Q: The target is a pyridoxamine 5'-phosphate oxidase family protein from an uncultured Fretibacterium sp., and the binder is a 63-residue minibinder. What chemical problem does the binding site pose?
Target sequence: MDKNWRTEYERILSAATEIALATSVGGVPNVRIVNFCQDPKCPGAIYFSTDRSNDKVAEFASNDRIAFTTIPRDGTAHVRTRDATVRRSGRSIGDMKALFLEQVPGFEEALEAIGDALDVYEIRIREAVVVTGFDAPGRVKFPD
Starting binder: VTEKDVLRRLQRRDDLSPARAAEAMRRLAREPDAVIRRFLRAIGYDPDDEEAFAELKRVLRSR

Predicted complex (target, then binder):
Amino acid sequence: MDKNWRTEYERILSAATEIALATSVGGVPNVRIVNFCQDPKCPGAIYFSTDRSNDKVAEFASNDRIAFTTIPRDGTAHVRTRDATVRRSGRSIGDMKALFLEQVPGFEEALEAIGDALDVYEIRIREAVVVTGFDAPGRVKFPD
Amino acid sequence: VTEKDVLRRLQRRDDLSPARAAEAMRRLAREPDAVIRRFLRAIGYDPDDEEAFAELKRVLRSR
């Protein structure tokens, strides 16, 4: 049977806890690892939190185009994209804490200590590539 | 010296997520005093300020 690539996308993202998130400012790339969560009510979006004073925030403000990959823990299955943007979410860390606490290992300690310094960022994915094995990769698109 | 200061510094210096900064803080607690003193300097304190050093160690080891 053919794969449902939306289902595979969701499965792989739900098993991952981190992405390698790439930015570019003036043609100069940068990359770091962030933890993320998903909201089932917001398909095509993933969320991470970071200190609002962190240098990556200025990079997002300069150029909101990003790329990422999930990081396989076991095997080769992953989701990646180079057609996505990042923005500060209108949702607060308080609004999203249940999702972050459920999905991000070790988040409770950070939330208690520094939660008032954290903003939530939304990555909106226009198109992602889904790799499940040696079969041809799938593609998932999220319309505006 | 506060837990917030440590976590913010770890996030900024190493571009860590909040959860990874908390993990790094737990690992720093197990480092030799010399390493902890170097970190004390990195967050803006005199590494020979014994009161700040003792407080940093207390923050790192509170659970």

A: The site puts charge and grease side by side. Target helices present the acids E109, E112 and D116 next to the hydrophobic A110, A113 and I114. Around them lie more acids, E18, D51 and D55, but also the basic R32 and K56. A binder has to offer positive charge in some places, negative charge in another, and hydrophobic cover between them.

The starting binder answers with two helices and the loop joining them. On helix 1, K4 pairs with target D116 and R8 with target D51, while L7 packs on target I114. In the loop, D15 pairs with target R32 and K56, and S17 hydrogen-bonds to target N35. On helix 2, P18 covers target S49, T50 and L118, R20 pairs with target E18, and R26 pairs with target E109.

The structures and the binding outcomes discussed here are all computational predictions, not measurements, and no experiment has tested them.

Q: Take the mutant K4R/L7Y/R12Q/S17R, built on the starting design. What happens?

A: The modelled interface deteriorates, so the starting design remains the incumbent. The model finds no reliable placement for this mutant, so only the old contacts can be read. K4 packs on target I114 and pairs with D116, L7 packs on I114, and S17 sits against V34 and N35. R12 merely grazes N54. K4R keeps its positive charge, so a better suspect is S17R, which swaps a small side chain for a long charged one; the four substitutions cannot be separated.

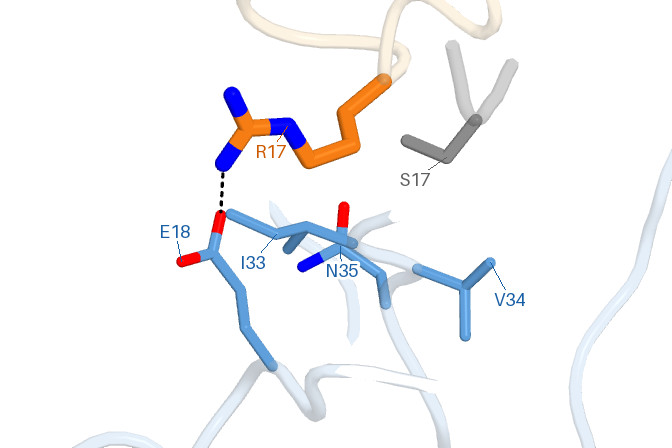
S17R with target residues E18, I33, V34 and N35; the old side chain is gray, the new one orange and the target's residues blue. Dashes in these pictures mark polar contacts in a single prediction; only those that persist from model to model count as bonds in the text.

Q: And P18G/P32D/A34D/I36L, also on the starting design?

A: Again the modelled interface deteriorates, and the incumbent stands. P18, at the start of helix 2, is the only one of the four with steady contacts, packing on target S49, T50 and L118. Glycine has no side chain to provide that cover, which may be the cost. Positions 32, 34 and 36 have no lasting contact with the target, and the mutant's own pose is too uncertain to show more.

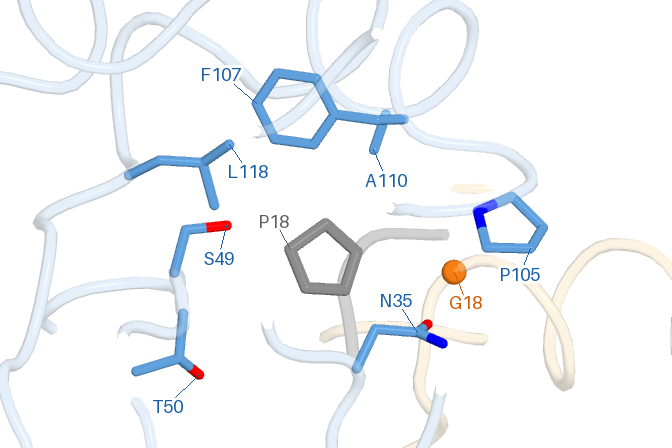
P18G with target residues N35, S49, T50, P105, F107, A110 and L118.

Q: What does L7M/Q11M/R20N/I36V do?

A: The modelled interface improves, and all four substitutions carry forward into a new incumbent. On helix 1, L7 touched only target I114, whereas M7 packs on A110, A113 and I114. Q11 held target N54 through its backbone; M11 keeps that bond and adds packing on I114. On helix 2, N20 replaces the R20 salt bridge to target E18 with a hydrogen bond, and the unchanged A22 now also reaches A110. V36 touches nothing steadily, as I36 did. The long, flexible methionines probably suit this hydrophobic patch, though the gain belongs to the set.

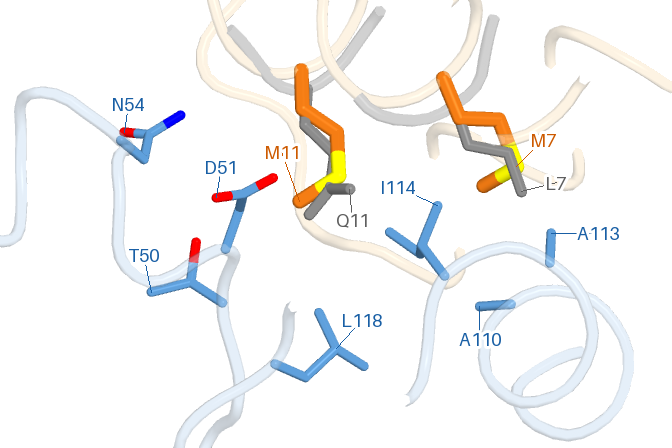
L7M and Q11M with target residues T50, D51, N54, A110, A113, I114 and L118.

Q: On that incumbent, how does K4G/R8E/P18D/A22I fare?

A: The modelled interface deteriorates, and the incumbent is kept. The binder shifts on the target. G4 loses both the packing on target I114 and the salt bridge to D116. R8 had paired with D51 and hydrogen-bonded to S53; E8 only packs on I114. D18 leaves S49, T50 and L118 for V104 and G106, with its backbone bonded to N35, while I22 trades A110 for G106 and keeps E109. R12 picks up a salt bridge to D51, but M11 gives up its backbone bond to N54. Losing two positive charges that faced target acids is a likely part of the damage.

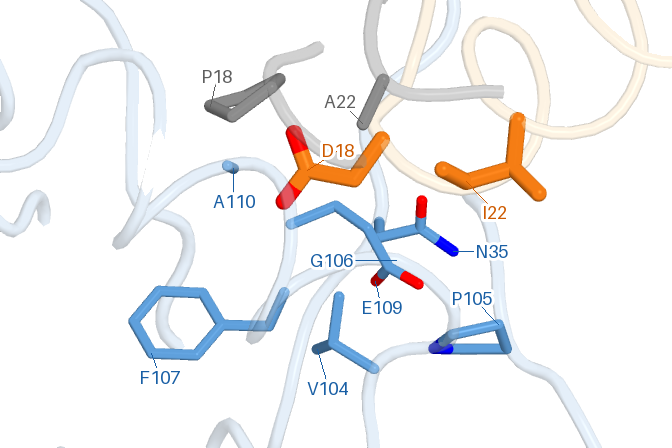
P18D and A22I with target residues N35, V104, P105, G106, F107, E109 and A110.

Q: A smaller mutant: M11L/R12Y. What is the result?

A: The modelled interface deteriorates sharply, and neither substitution is kept. In the incumbent, M11 packs on target I114 and its backbone bonds to N54, while R12 has only a glancing contact with N54. No trustworthy pose emerges for the mutant. Leucine is still hydrophobic, so the loss of positive charge at position 12, in a region that includes target D51 and D55, is a reasonable suspect. The pair was changed together, so this stays a guess.

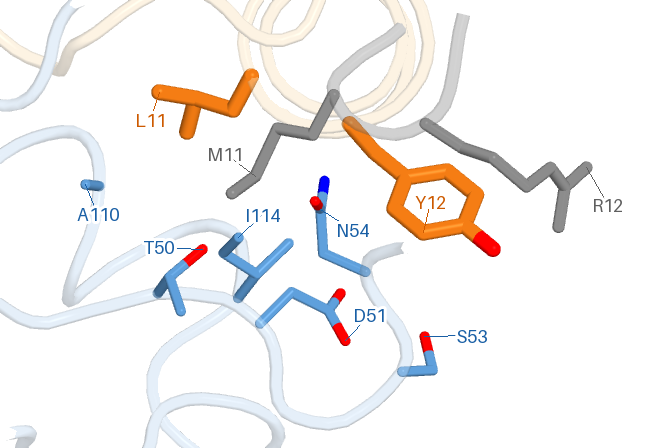
M11L and R12Y with target residues T50, D51, S53, N54, A110 and I114.

Q: What about R8F/R12N/A22E/R63K?

A: Here too the modelled interface deteriorates by a wide margin, leaving the incumbent in place. R8 pairs with target D51 and hydrogen-bonds to S53, A22 packs on E109 and A110, and R63 pairs with E109. The mutant has no dependable pose. Charge offers a simple explanation: F8 cannot pair with D51, and E22 brings a negative charge towards E109. R63K at least preserves the positive charge.

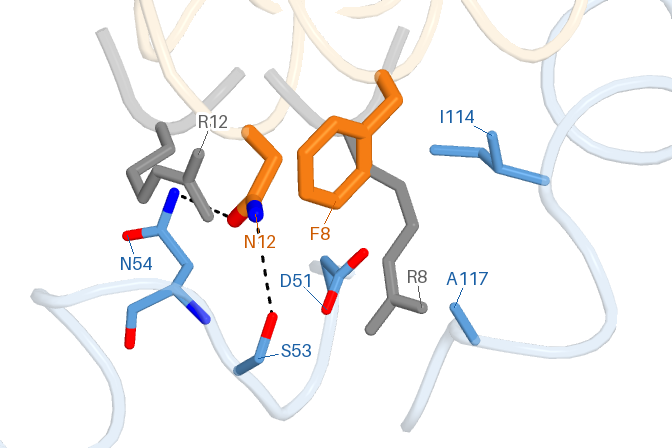
R8F and R12N with target residues D51, S53, N54, I114 and A117.

Q: Consider S17H/E23F, on the same incumbent.

A: The modelled interface deteriorates, so S17 and E23 stay. The contacts do not really explain why. H17 keeps the hydrogen bond to target N35, adds one to E18, and packs on I33, V34 and N35, more than S17 managed. A19 also gains packing on G106. Against that, N20 loses its hydrogen bond to E18. F23, like E23, has no steady contact. Extra contacts in a model evidently do not guarantee a better predicted interface.

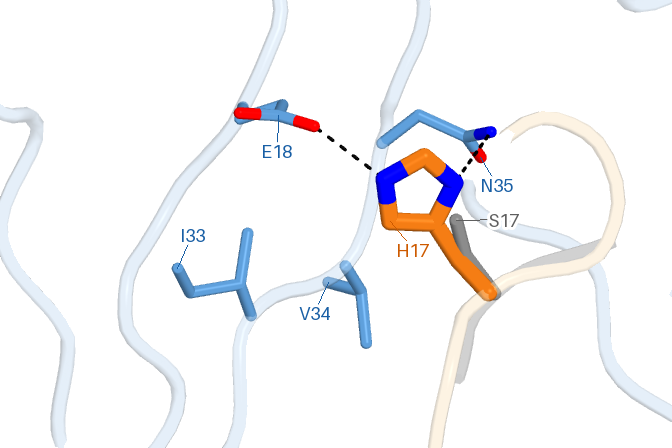
S17H with target residues E18, I33, V34 and N35.

Q: And R12K/D14F/A22M?

A: The modelled interface improves, and the three substitutions join the incumbent. R12 had merely brushed target N54; K12 forms a salt bridge to D55. M22 packs on E109 and A110, just as A22 did, but with a longer side chain. F14 makes no steady contact, and neither did D14. Elsewhere R63 gains a salt bridge to E112 and R8 gains packing on I114. M11 moves its packing from I114 to T50, K4 stops packing on I114, and M7 no longer packs on A113. The new K12 pair is a plausible contributor, but no single substitution can be credited.

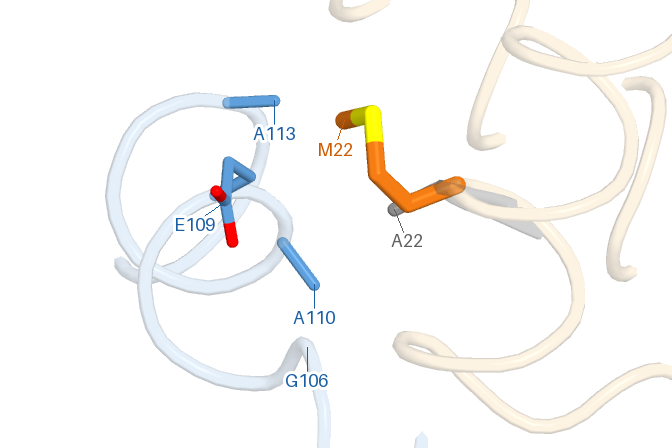
A22M with target residues G106, E109, A110 and A113.

Q: What does D15W/A19S/N20K do to this new incumbent?

A: The modelled interface deteriorates badly, and the incumbent is unchanged. D15, in the loop, pairs with target R32 and K56 and packs on R32. A19 lies lightly against N35, V104, P105, G106 and A110, and N20 hydrogen-bonds to E18. The mutant cannot be placed with confidence. Tryptophan carries no negative charge to answer R32 and K56, which probably hurts, though the other two changes may contribute.

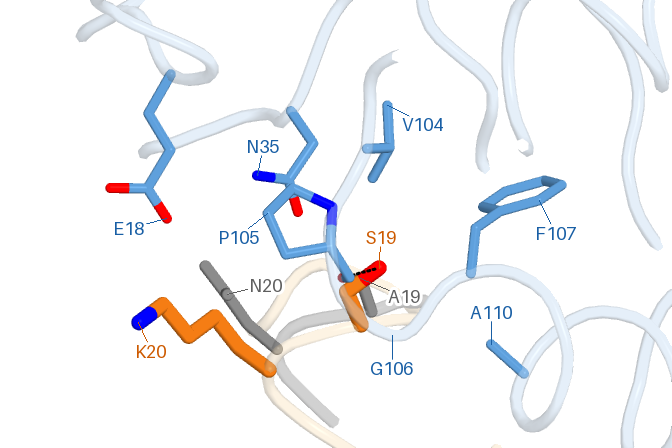
A19S and N20K with target residues E18, N35, V104, P105, G106, F107 and A110.

Q: L16K/S17K changes two neighbours in the loop. With what effect?

A: The modelled interface deteriorates heavily, and both original residues remain. L16 makes only slight contact with target K56, and S17 hydrogen-bonds to N35. No firm pose is available for the mutant. Lysine at 16 would bring a positive charge towards the positive K56, a plausible source of repulsion, but S17K changes at the same time.

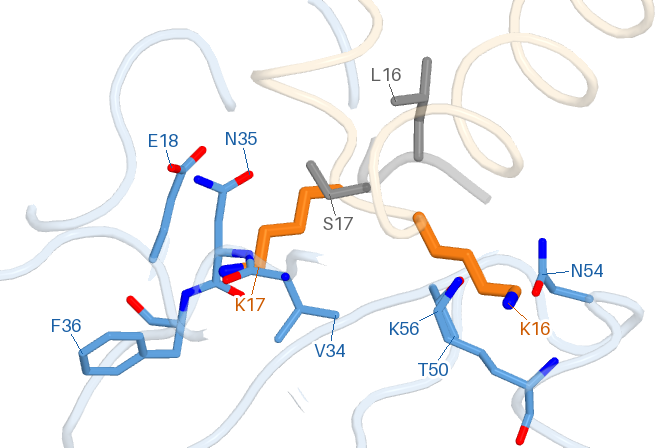
L16K and S17K, with the variant laid onto the earlier design's pose, and target residues E18, V34, N35, F36, T50, N54 and K56.

Q: How about R8E/P18N?

A: The modelled interface deteriorates strongly, and the incumbent holds. R8 pairs with target D51, hydrogen-bonds to S53 and packs on I114; P18 covers S49, T50 and L118. The mutant's placement is unreliable. E8 would set a negative charge against D51 where a positive one had been, the simplest likely fault. P18N also exchanges a hydrophobic ring for a polar side chain, so the blame may be shared.

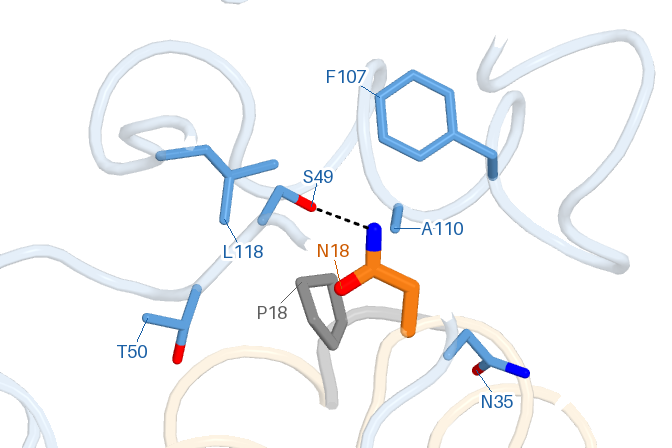
P18N with target residues N35, S49, T50, F107, A110 and L118.

Q: And E3R/D15E/R26Y?

A: The modelled interface deteriorates by a large amount, so all three are dropped. E3 packs on target A113, D15 pairs with R32 and K56, and R26 pairs with E109. The model offers no secure pose. D15E preserves the negative charge, whereas R26Y gives up the positive charge that meets E109, perhaps the clearer loss. How much E3R matters cannot be told.

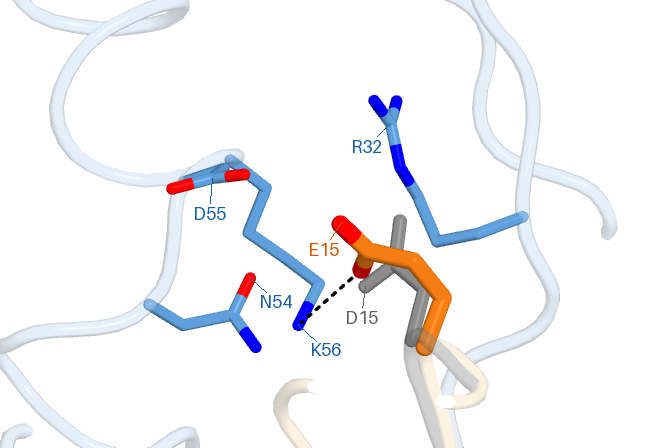
D15E with target residues R32, N54, D55 and K56.

Q: M7A/M11F returns to the hydrophobic side of helix 1. What follows?

A: The modelled interface deteriorates severely, and both methionines stay. A7 only skims target A113 and I114, where M7 packed on A110 and I114. F11 packs on A110, A113 and I114, but gives up T50, D51 and the backbone bond to N54. The pose moves: K12 loses its salt bridge to D55, E3 leaves A113 and D15 no longer packs on R32, while P18 gains N35 and A110 and D15 gains a hydrogen bond to N54. The change in size at both positions probably forces the rearrangement, though which one matters more is unclear.

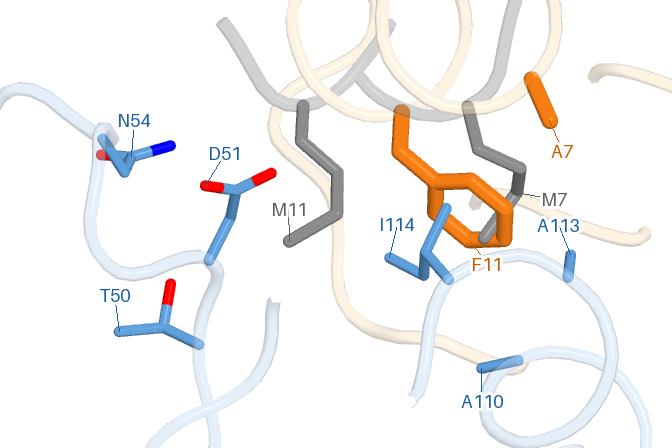
M7A and M11F with target residues T50, D51, N54, A110, A113 and I114.

Q: What of K4Q/R8A/M11R/S17P?

A: The modelled interface deteriorates greatly, and the incumbent survives intact. K4 pairs with target D116, R8 with D51, M11 packs on T50 and D51, and S17 hydrogen-bonds to N35. The mutant yields no believable pose. Q4 and A8 both lack the positive charge that met a target acid, a likely weakness. M11R and S17P may add to it.

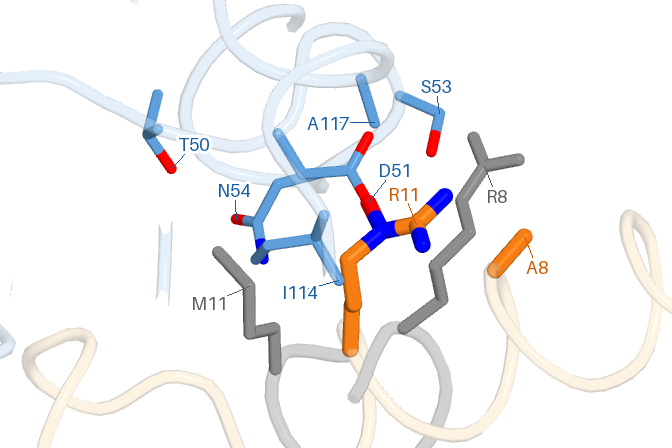
R8A and M11R with target residues T50, D51, S53, N54, I114 and A117.

Q: And S17R/P18L, where the loop meets helix 2?

A: The modelled interface deteriorates markedly, so S17 and P18 are retained. S17 hydrogen-bonds to target N35, and P18 packs on S49, T50 and L118. The mutant has no settled pose. Leucine is as greasy as proline, so hydrophobic character alone seems not to be enough at 18, perhaps because proline's compact, rigid ring fits better. S17R could equally be responsible.

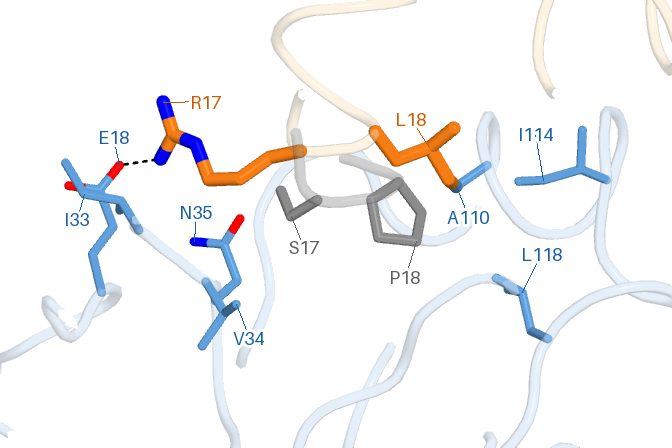
S17R and P18L with target residues E18, I33, V34, N35, A110, I114 and L118.

Q: What about D15E/L16G/S17K, three loop positions in a row?

A: The modelled interface deteriorates drastically, and the loop keeps its sequence. D15 pairs with target R32 and K56, L16 touches K56 lightly, and S17 hydrogen-bonds to N35. Again there is no pose to rely on. E15 still carries a negative charge, so charge loss there is not the answer; glycine at 16 may make the loop too flexible, but the contacts cannot settle it.

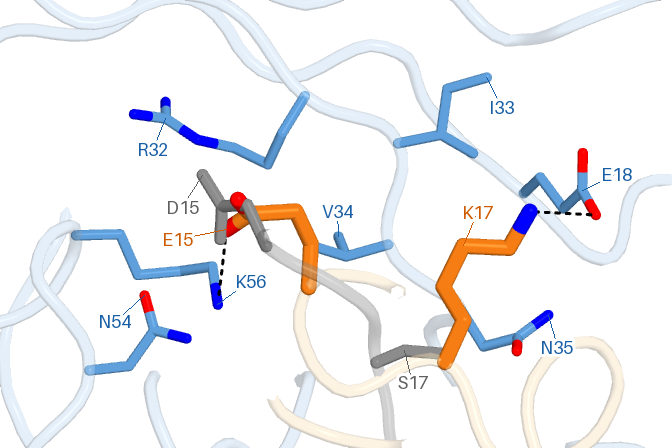
D15E and S17K with target residues E18, R32, I33, V34, N35, N54 and K56.

Q: Then L10Y/R26K?

A: The modelled interface improves, and both substitutions enter the incumbent. K26 keeps the salt bridge to target E109 that R26 made, and Y10 has no steady contact, just like L10. The differences appear elsewhere on helix 1: K4 and M11 pack on I114, and R8 moves its packing from I114 to A117. M11 also loses its packing on T50 and its backbone bond to N54. These mixed changes do not clearly explain the gain.

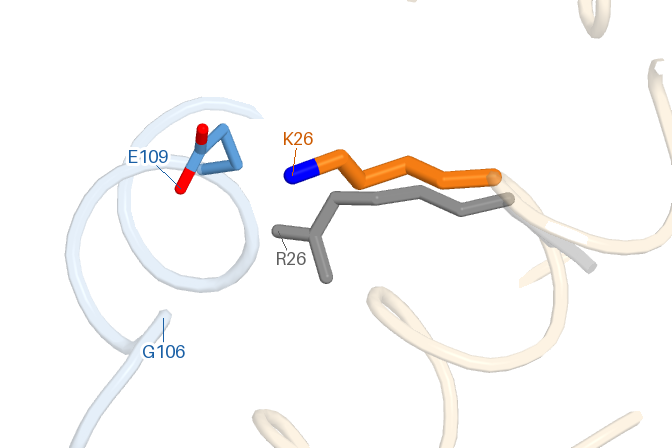
R26K with target residues G106 and E109.

Q: Which design is best overall, and how does it compare with the start?

A: The best is this incumbent, carrying L7M/L10Y/Q11M/R12K/D14F/R20N/A22M/R26K/I36V. Its modelled interface is far better than the starting one, and its predicted pose is confident.
Final binder: VTEKDVMRRYMKRFDLSPANAMEAMKRLAREPDAVVRRFLRAIGYDPDDEEAFAELKRVLRSR

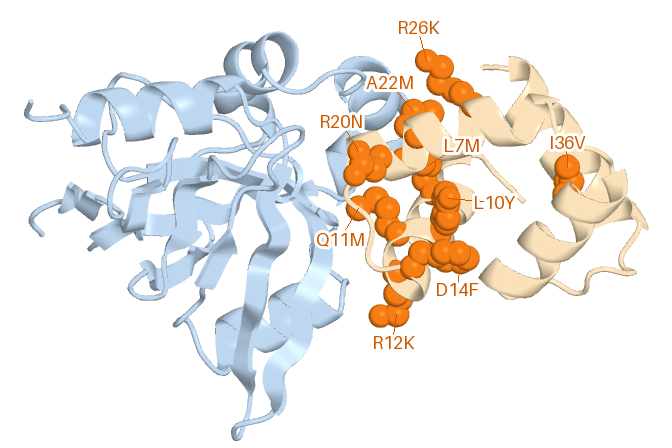
The whole final complex, with the target pale blue, the binder pale orange and the side chains that differ from the start shown as orange spheres.

Q: What does this target want from a binder?

A: The predictions favor positive charge wherever the binder meets the target's acids: K4 for D116, R8 for D51, K12 for D55, K26 for E109 and R63 for E112. At 8, glutamate, phenylalanine and alanine all appear in losing mutants. At 12, lysine is favored over arginine, while the uncharged replacements fare poorly. Charge is not the whole story, since K4R also sits in a losing set.

Between those charges, the predictions favor methionine at 7, 11 and 22, against A110, I114 and the neighbouring E109. Alanine or tyrosine at 7, leucine, phenylalanine or arginine at 11, and isoleucine or glutamate at 22 all come with losses.

The loop looks least tolerant. D15 answers R32 and K56, and even glutamate there accompanies large losses. S17 is best left small and polar beside N35, and P18 best left as proline over S49, T50 and L118. N20 suits E18 through a hydrogen bond.

What to avoid, then, is negative charge facing the acids, lost charge at the salt bridges, and bulk or flexibility in the loop. Because substitutions always came in groups, these are leanings for each position, not isolated proofs.